A phenylalanine on a loop, beside a sheet bearing arginines and aliphatic side chains, was the most distinctive residue of this site. The target was a bacterial RelE-domain-containing protein, possibly just one domain of it, and the binder was a 65-residue minibinder. All structures and binding effects described here came from computation, not measurement.

Target sequence: MTYKLVLSDEVRKQLKKMDKHVGLMLAKDMKKRLDGLTNPRQIGKALTGQFKGLWRYRVGSYRVICHIIDDELVVLALEVGHRKEIYK

Starting binder sequence: SEEEIEDLRDILRVLRRRLEARPFSEEVRRLFREAVRAFKRGDYRRTKRLLSRAFDLMEEEARQQ

Computed backbone of the complex, before any changes:
Amino acid sequence: MTYKLVLSDEVRKQLKKMDKHVGLMLAKDMKKRLDGLTNPRQIGKALTGQFKGLWRYRVGSYRVICHIIDDELVVLALEVGHRKEIYK
Amino acid sequence: SEEEIEDLRDILRVLRRRLEARPFSEEVRRLFREAVRAFKRGDYRRTKRLLSRAFDLMEEEARQQ
């Protein structure tokens, strides 16, 4: 059984606001790394605390925050951000 | 820890975007506002508690359509 990567509306908006080539490459890289996983919890890192299913993944120089929804076999991307923009 | 603080910041961003994207109860919004205040003053235990409760309520309300 595999999990499908789904991009939230907000992530789609974030990708469209990026430079066109950067956004397309990030979308492709997210699919390559996160779509079709048999165990999405074996990569990335659970966020602190009791936030059931919230995980952070590294995709190139970006971090991607996802909600793992086991009942639907979905990894839902909720937020993307550049890893080196720690001052934001 | 610094990683924990960055986790809380990421969670705050996620919840803010959800609140901007769809309606949630005033209780959820109040918990989120209190979590932001706690985070700004460095009260990370309270931040975590408030965000966890806000997240649980968001999930429950989303199921009710």
């Amino acid at each position: 059984m595999t999990y499908k990567l789904v991009l939230s509306d907000e992530v789609r908006k974030q990708l469209k606001k990026m430079d066109k080539h950067v956004g397309l490459m990030l979308a492709k890289d997210m699919k390559k790394r996160l779509d079709g996983l048999t165990n999405p919890r074996q990569i990335g890192k659970a966020l602190t605390g009791q936030f059931k299913g919230l995980w952070r993944y590294r995709v190139g120089s970006y971090r991607v925050i996802c909600h793992i929804i086991d009942d639907e076999l979905v990894v839902l991307a909720l937020e993307v951000g550049h890893r080196k923009e720690i001052y934001k | 820890s610094e990683e924990e603080i960055e986790d809380l910041r990421d969670i705050l961003r996620v919840l803010r975007r959800r609140l901007e994207a769809r309606p949630f109860s005033e209780e959820v919004r109040r918990l989120f506002r209190e979590a932001v205040r706690a985070f700004k003053r460095g009260d990370y235990r309270r931040t975590k508690r408030l965000l966890s409760r806000a997240f649980d309520l968001m999930e429950e309300e989303a199921r009710q359509q």

At the start, the binder's first helix ran from the target's T48 loop across R56, R63 and I65 to L78 and E79. Its third helix gathered around that phenylalanine, the target's F51.

## Round 1: E6Q

Under E6Q, the predicted affinity moved upward. In the first helix, E6 had made no lasting contact, whereas Q6 lay against the target's R63. The binder's D7 also gained a salt bridge to R63, and its R13 one to the target's E79. A neutral amide may have let the neighbouring charges pair more favorably. Q6 was kept.

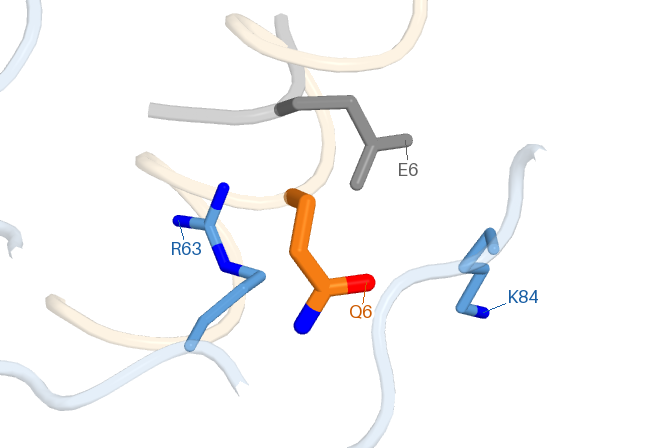
E6Q with the target's R63 and K84, showing the old side chain in gray, the new one in orange and target residues in blue. In every panel, a dashed line is a polar contact in that particular model; only those that persist from model to model count as bonds in the text.

## Round 2: L12I and F55Y

The binder was changed by L12I and F55Y, and the model predicted enhanced binding. Position 12 stayed out of the interface. On the third helix, Y55 retained the phenylalanine's contacts with the target's F51, K52 and L54 and added a hydrogen bond to the K52 backbone. That bond was the likelier explanation, though neither substitution was tested alone. Both were carried forward.

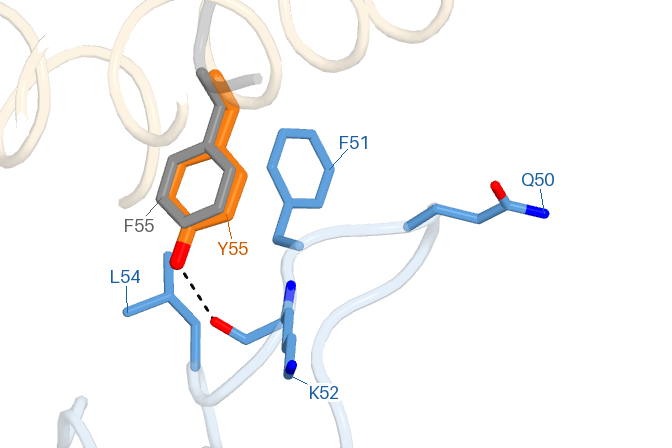
F55Y with the target's Q50, F51, K52 and L54.

## Round 3: S52E

With S52E in place, predicted binding rose. The third-helix serine had touched only the target's F51. Glutamate extended along G49 and Q50 as well and hydrogen-bonded to the Q50 backbone, probably securing the loop through its main chain. E52 joined the running best.

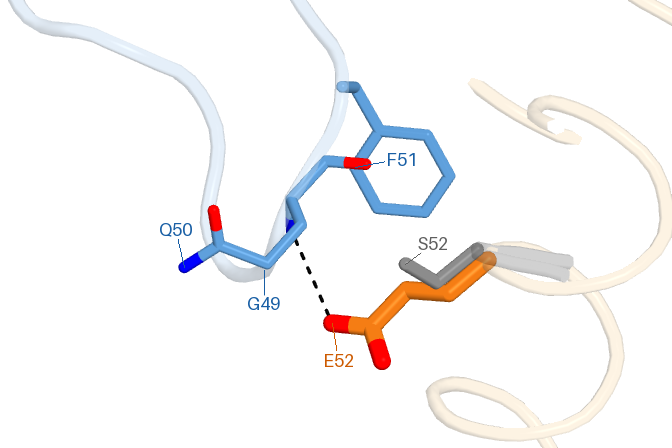
S52E with the target's G49, Q50 and F51.

## Round 4: E52D

Following E52D, the target was predicted to be bound far worse than by the running best. Aspartate formed a salt bridge with the target's K52 but gave up the contacts with G49 through F51, including the backbone hydrogen bond. The binder's D7 also lost its bridge to R63. Since the charge was unchanged, glutamate's extra methylene seemed to supply essential reach. E52 stayed.

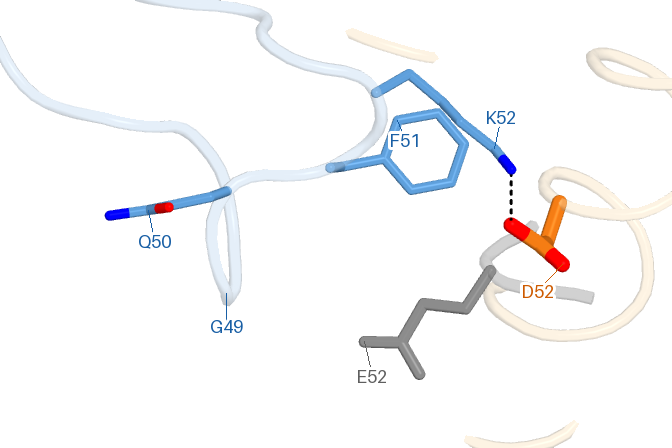
E52D with the target's G49, Q50, F51 and K52.

## Round 5: R17A and K48F

R17A and K48F were tried together; binding dropped sharply, per the model. Alanine removed the first helix's salt bridges to the target's E10 and E79. On the third helix, F48 met the target's F51 where lysine had met G49. Losing the arginine's charge pairing was a plausible cause, but the phenylalanine could have contributed. Neither was kept.

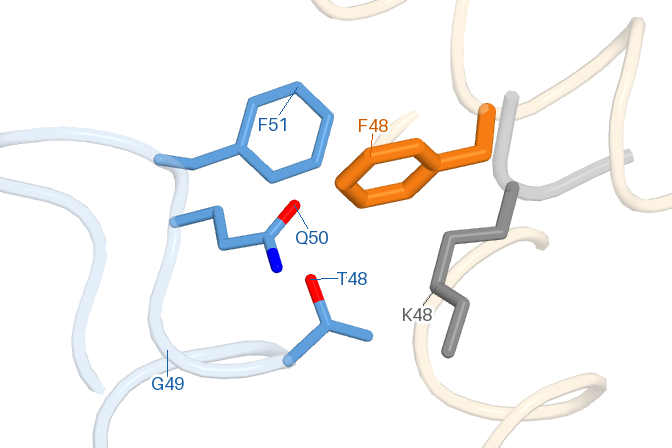
K48F with the target's T48, G49, Q50 and F51.

## Round 6: Q6A

Under Q6A, the computed affinity moved steeply downward. Glutamine had rested against the target's R63 and I86, while alanine only grazed Y87, and the binder's D7 again lost its bridge to R63. Removing the original glutamate's charge therefore seemed insufficient: the position apparently needed glutamine's length or its amide too. Q6 was retained.

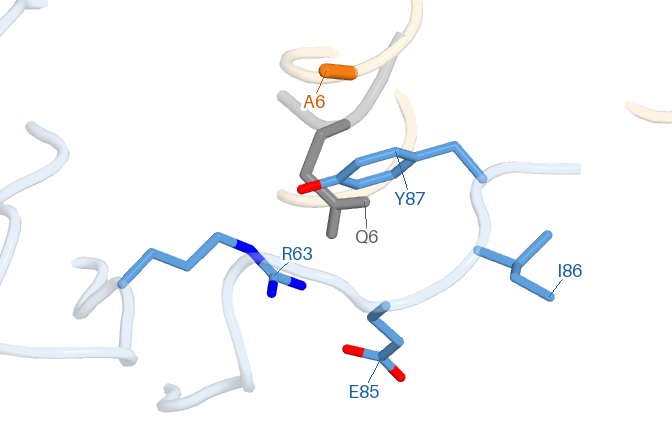
Q6A with the target's R63, E85, I86 and Y87.

## Round 7: I11K

The binder was changed by I11K, and severe impairment was predicted. Isoleucine in the first helix had nestled against the target's L47 and F51. With lysine, the model could not place the binder reliably, so no new contacts could be read. Burying a charge in that hydrophobic patch was probably too costly. I11 remained.

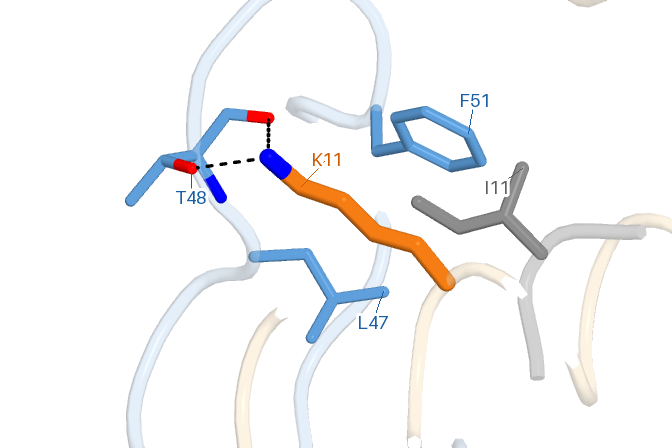
I11K with the target's L47, T48 and F51.

## Round 8: E3D and D10S

With E3D and D10S in place, modelled binding rose. Both sat in the first helix, and both surrendered a salt bridge. D3 only brushed the target's R56, with which E3 had paired. S10 replaced aspartate's bridge to the target's R63 with hydrogen bonds to R63 and E79, while staying against I65. A hydroxyl may have suited these opposite charges better than a carboxylate that would repel E79, although the two substitutions' effects could not be separated. Both entered the running best.

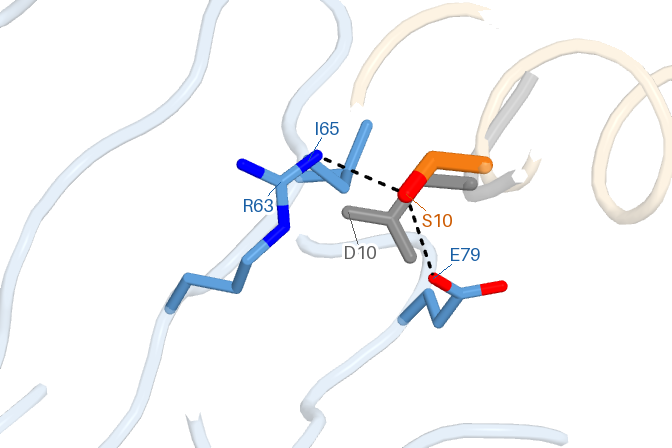
D10S with the target's R63, I65 and E79.

## Round 9: R17W and F39Y

Following R17W and F39Y, the target was expected to be bound worse than by the running best. Tryptophan still touched the target's E10 and lay against E79, but lacked arginine's salt bridge to E79 and hydrogen bond to the L78 backbone. Y39, on the second helix, made only glancing contact with the target's Y87. The missing polar bonds offered the simplest explanation, and the pair was dropped.

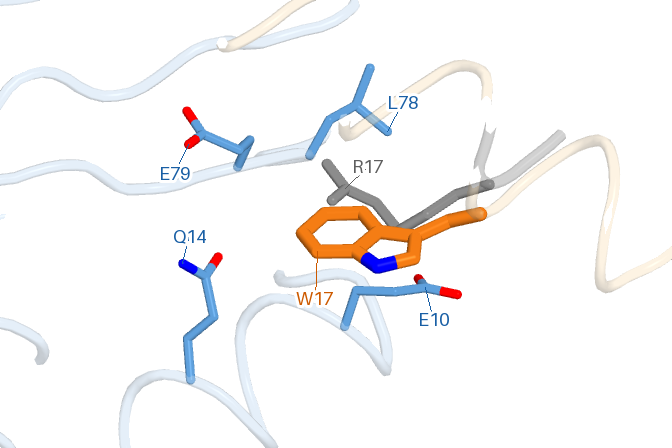
R17W with the target's E10, Q14, L78 and E79.

## Round 10: Q6D and D7F

Q6D and D7F were tried together; binding fell heavily, per the model, and no dependable docking emerged. Q6 had contacted the target's R63 and I86. D7 had bridged R56 and R63 and hydrogen-bonded to the T48 backbone, which a phenyl ring could not do. Shortening position 6 and restoring its charge may have added to the damage. Both were discarded.

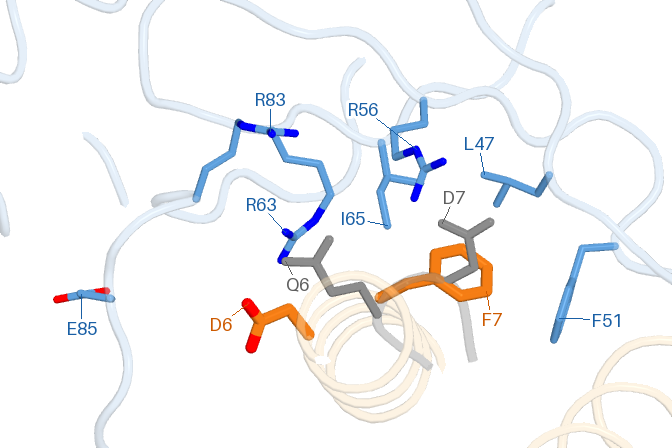
D7F and Q6D with the target's L47, F51, R56, R63, I65, R83 and E85.

## Round 11: F39Y and K48L

Under F39Y and K48L, the predicted affinity moved downward. Position 39 made no sustained contact either way. Leucine kept the contact with the target's G49 and added F51, but lost lysine's hydrogen bond to T48. Together with the K48F result, this hinted that a polar side chain suited the loop's edge, though each test included a second substitution. The running best stood.

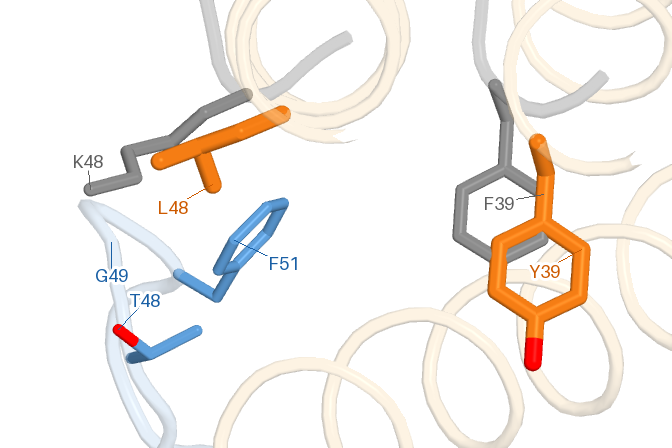
K48L and F39Y with the target's T48, G49 and F51.

## Round 12: E59N

The binder was changed by E59N, with essentially no net effect predicted. The third-helix glutamate had only skimmed the target's H67, and asparagine made no regular contact. There was apparently little to lose at this margin, and E59 was left in place.

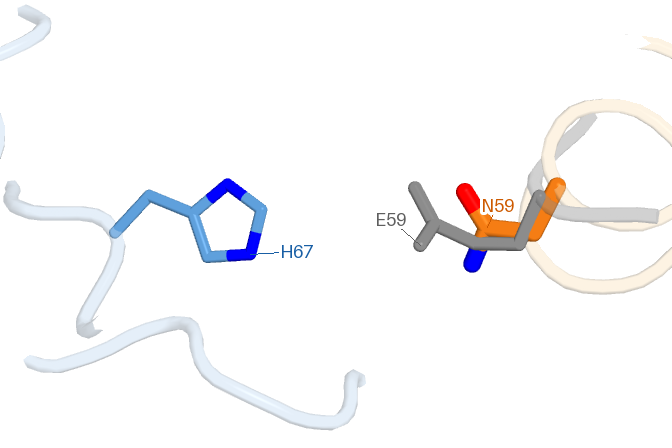
E59N with the target's H67.

## Round 13: R9G and R17W

With R9G and R17W in place, computed binding fell. Glycine removed a faint contact with the target's I86 and may have loosened the first helix. W17 spread over the target's E10, Q14 and E79, again without arginine's polar bonds. A second decline with a different partner strengthened the case for R17 without isolating it. Neither substitution was adopted.

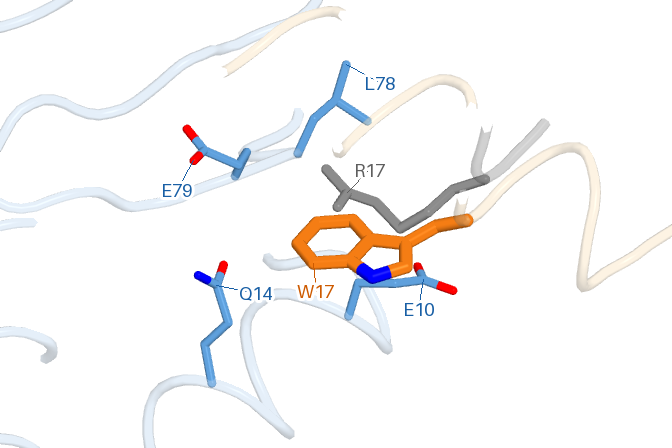
R17W with the target's E10, Q14, L78 and E79.

## Round 14: V14I and K40N

Following V14I and K40N, the target was predicted to be bound about as well as by the running best. In the first helix, I14 added the target's I65 to valine's contact with L78, but the binder's S10 lost touch with I65, so the changes may have cancelled. Position 40, on the second helix, stayed clear of the target. The pair was not carried forward.

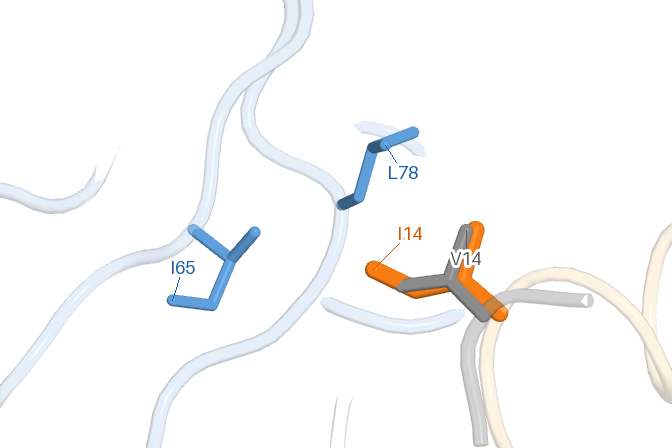
V14I with the target's I65 and L78.

## Round 15: V14L and E52W

V14L and E52W were tried together; binding dropped markedly, per the model. Leucine touched the target's L78 as valine had. Tryptophan retained only F51, losing G49, Q50 and the backbone hydrogen bond. The resemblance to E52D pointed to that lost hold on the loop, although leucine could not be cleared. Both were rejected.

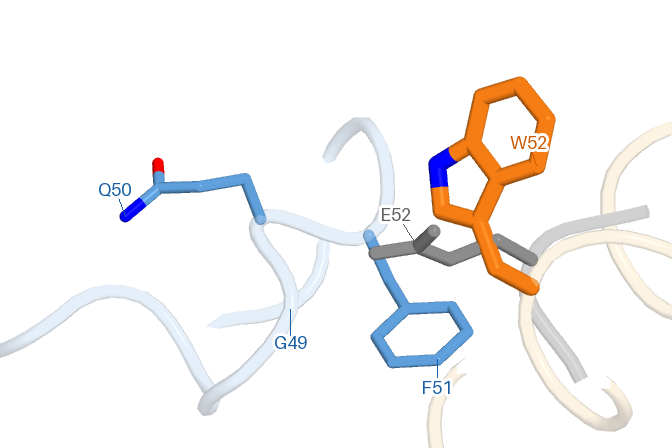
E52W with the target's G49, Q50 and F51.

## Round 16: D7Y and L8F

Under D7Y and L8F, the predicted affinity moved far downward, and the binder's placement became uncertain. Tyrosine removed the carboxylate that had paired with the target's R56 and R63, while phenylalanine added bulk where L8 had met T48. As with D7F, an aromatic ring seemed a poor replacement for the aspartate, though neither was tested alone. The running best was unchanged.

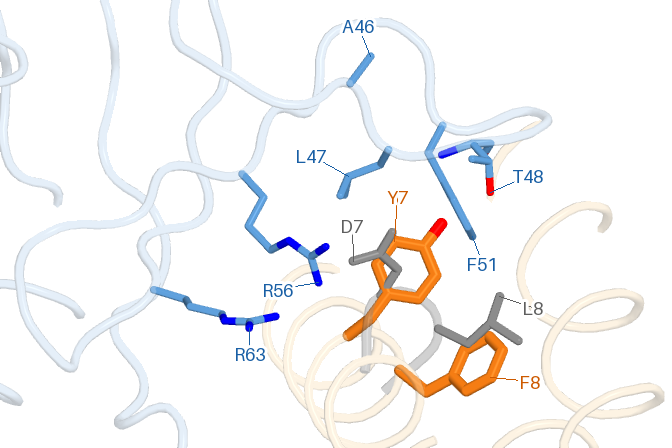
D7Y and L8F with the target's A46, L47, T48, F51, R56 and R63.

## What the predictions favored

The best design came from round 8 and carried E3D, E6Q, D10S, L12I, S52E and F55Y. It was predicted to bind far better than the start, with a confidently modelled interface.

Final binder sequence: SEDEIQDLRSIIRVLRRRLEARPFSEEVRRLFREAVRAFKRGDYRRTKRLLERAYDLMEEEARQQ

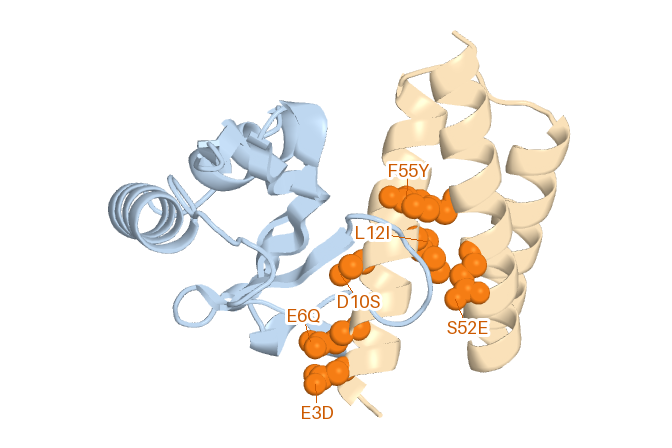
The final complex, with the target in pale blue, the binder in pale orange and side chains that differ from the start as orange spheres.

The predictions favored a hydrophobic centre surrounded by well-fitted polar side chains. On the binder's first helix, that meant nonpolar I11 against the target's L47 and F51, and glutamine at position 6 against R63. Evidence from paired substitutions supported aspartate at 7 for R56 and R63, serine at 10 between R63 and E79, valine or isoleucine at 14 against L78, and arginine at 17 for E79.

On the third helix, the best-predicted design held the target's loop with L51 against F51, K48 bonded to T48, and E52 and Y55 bonded to the backbone. Glutamate at 52 had the clearest support.

The predictions argued against lysine at binder position 11, alanine at 6 and aspartate at 52, and less conclusively against aromatics at 7, 17, 48 and 52. Above all, they disfavored giving up a hydrogen bond to the target's backbone for extra bulk or a new salt bridge.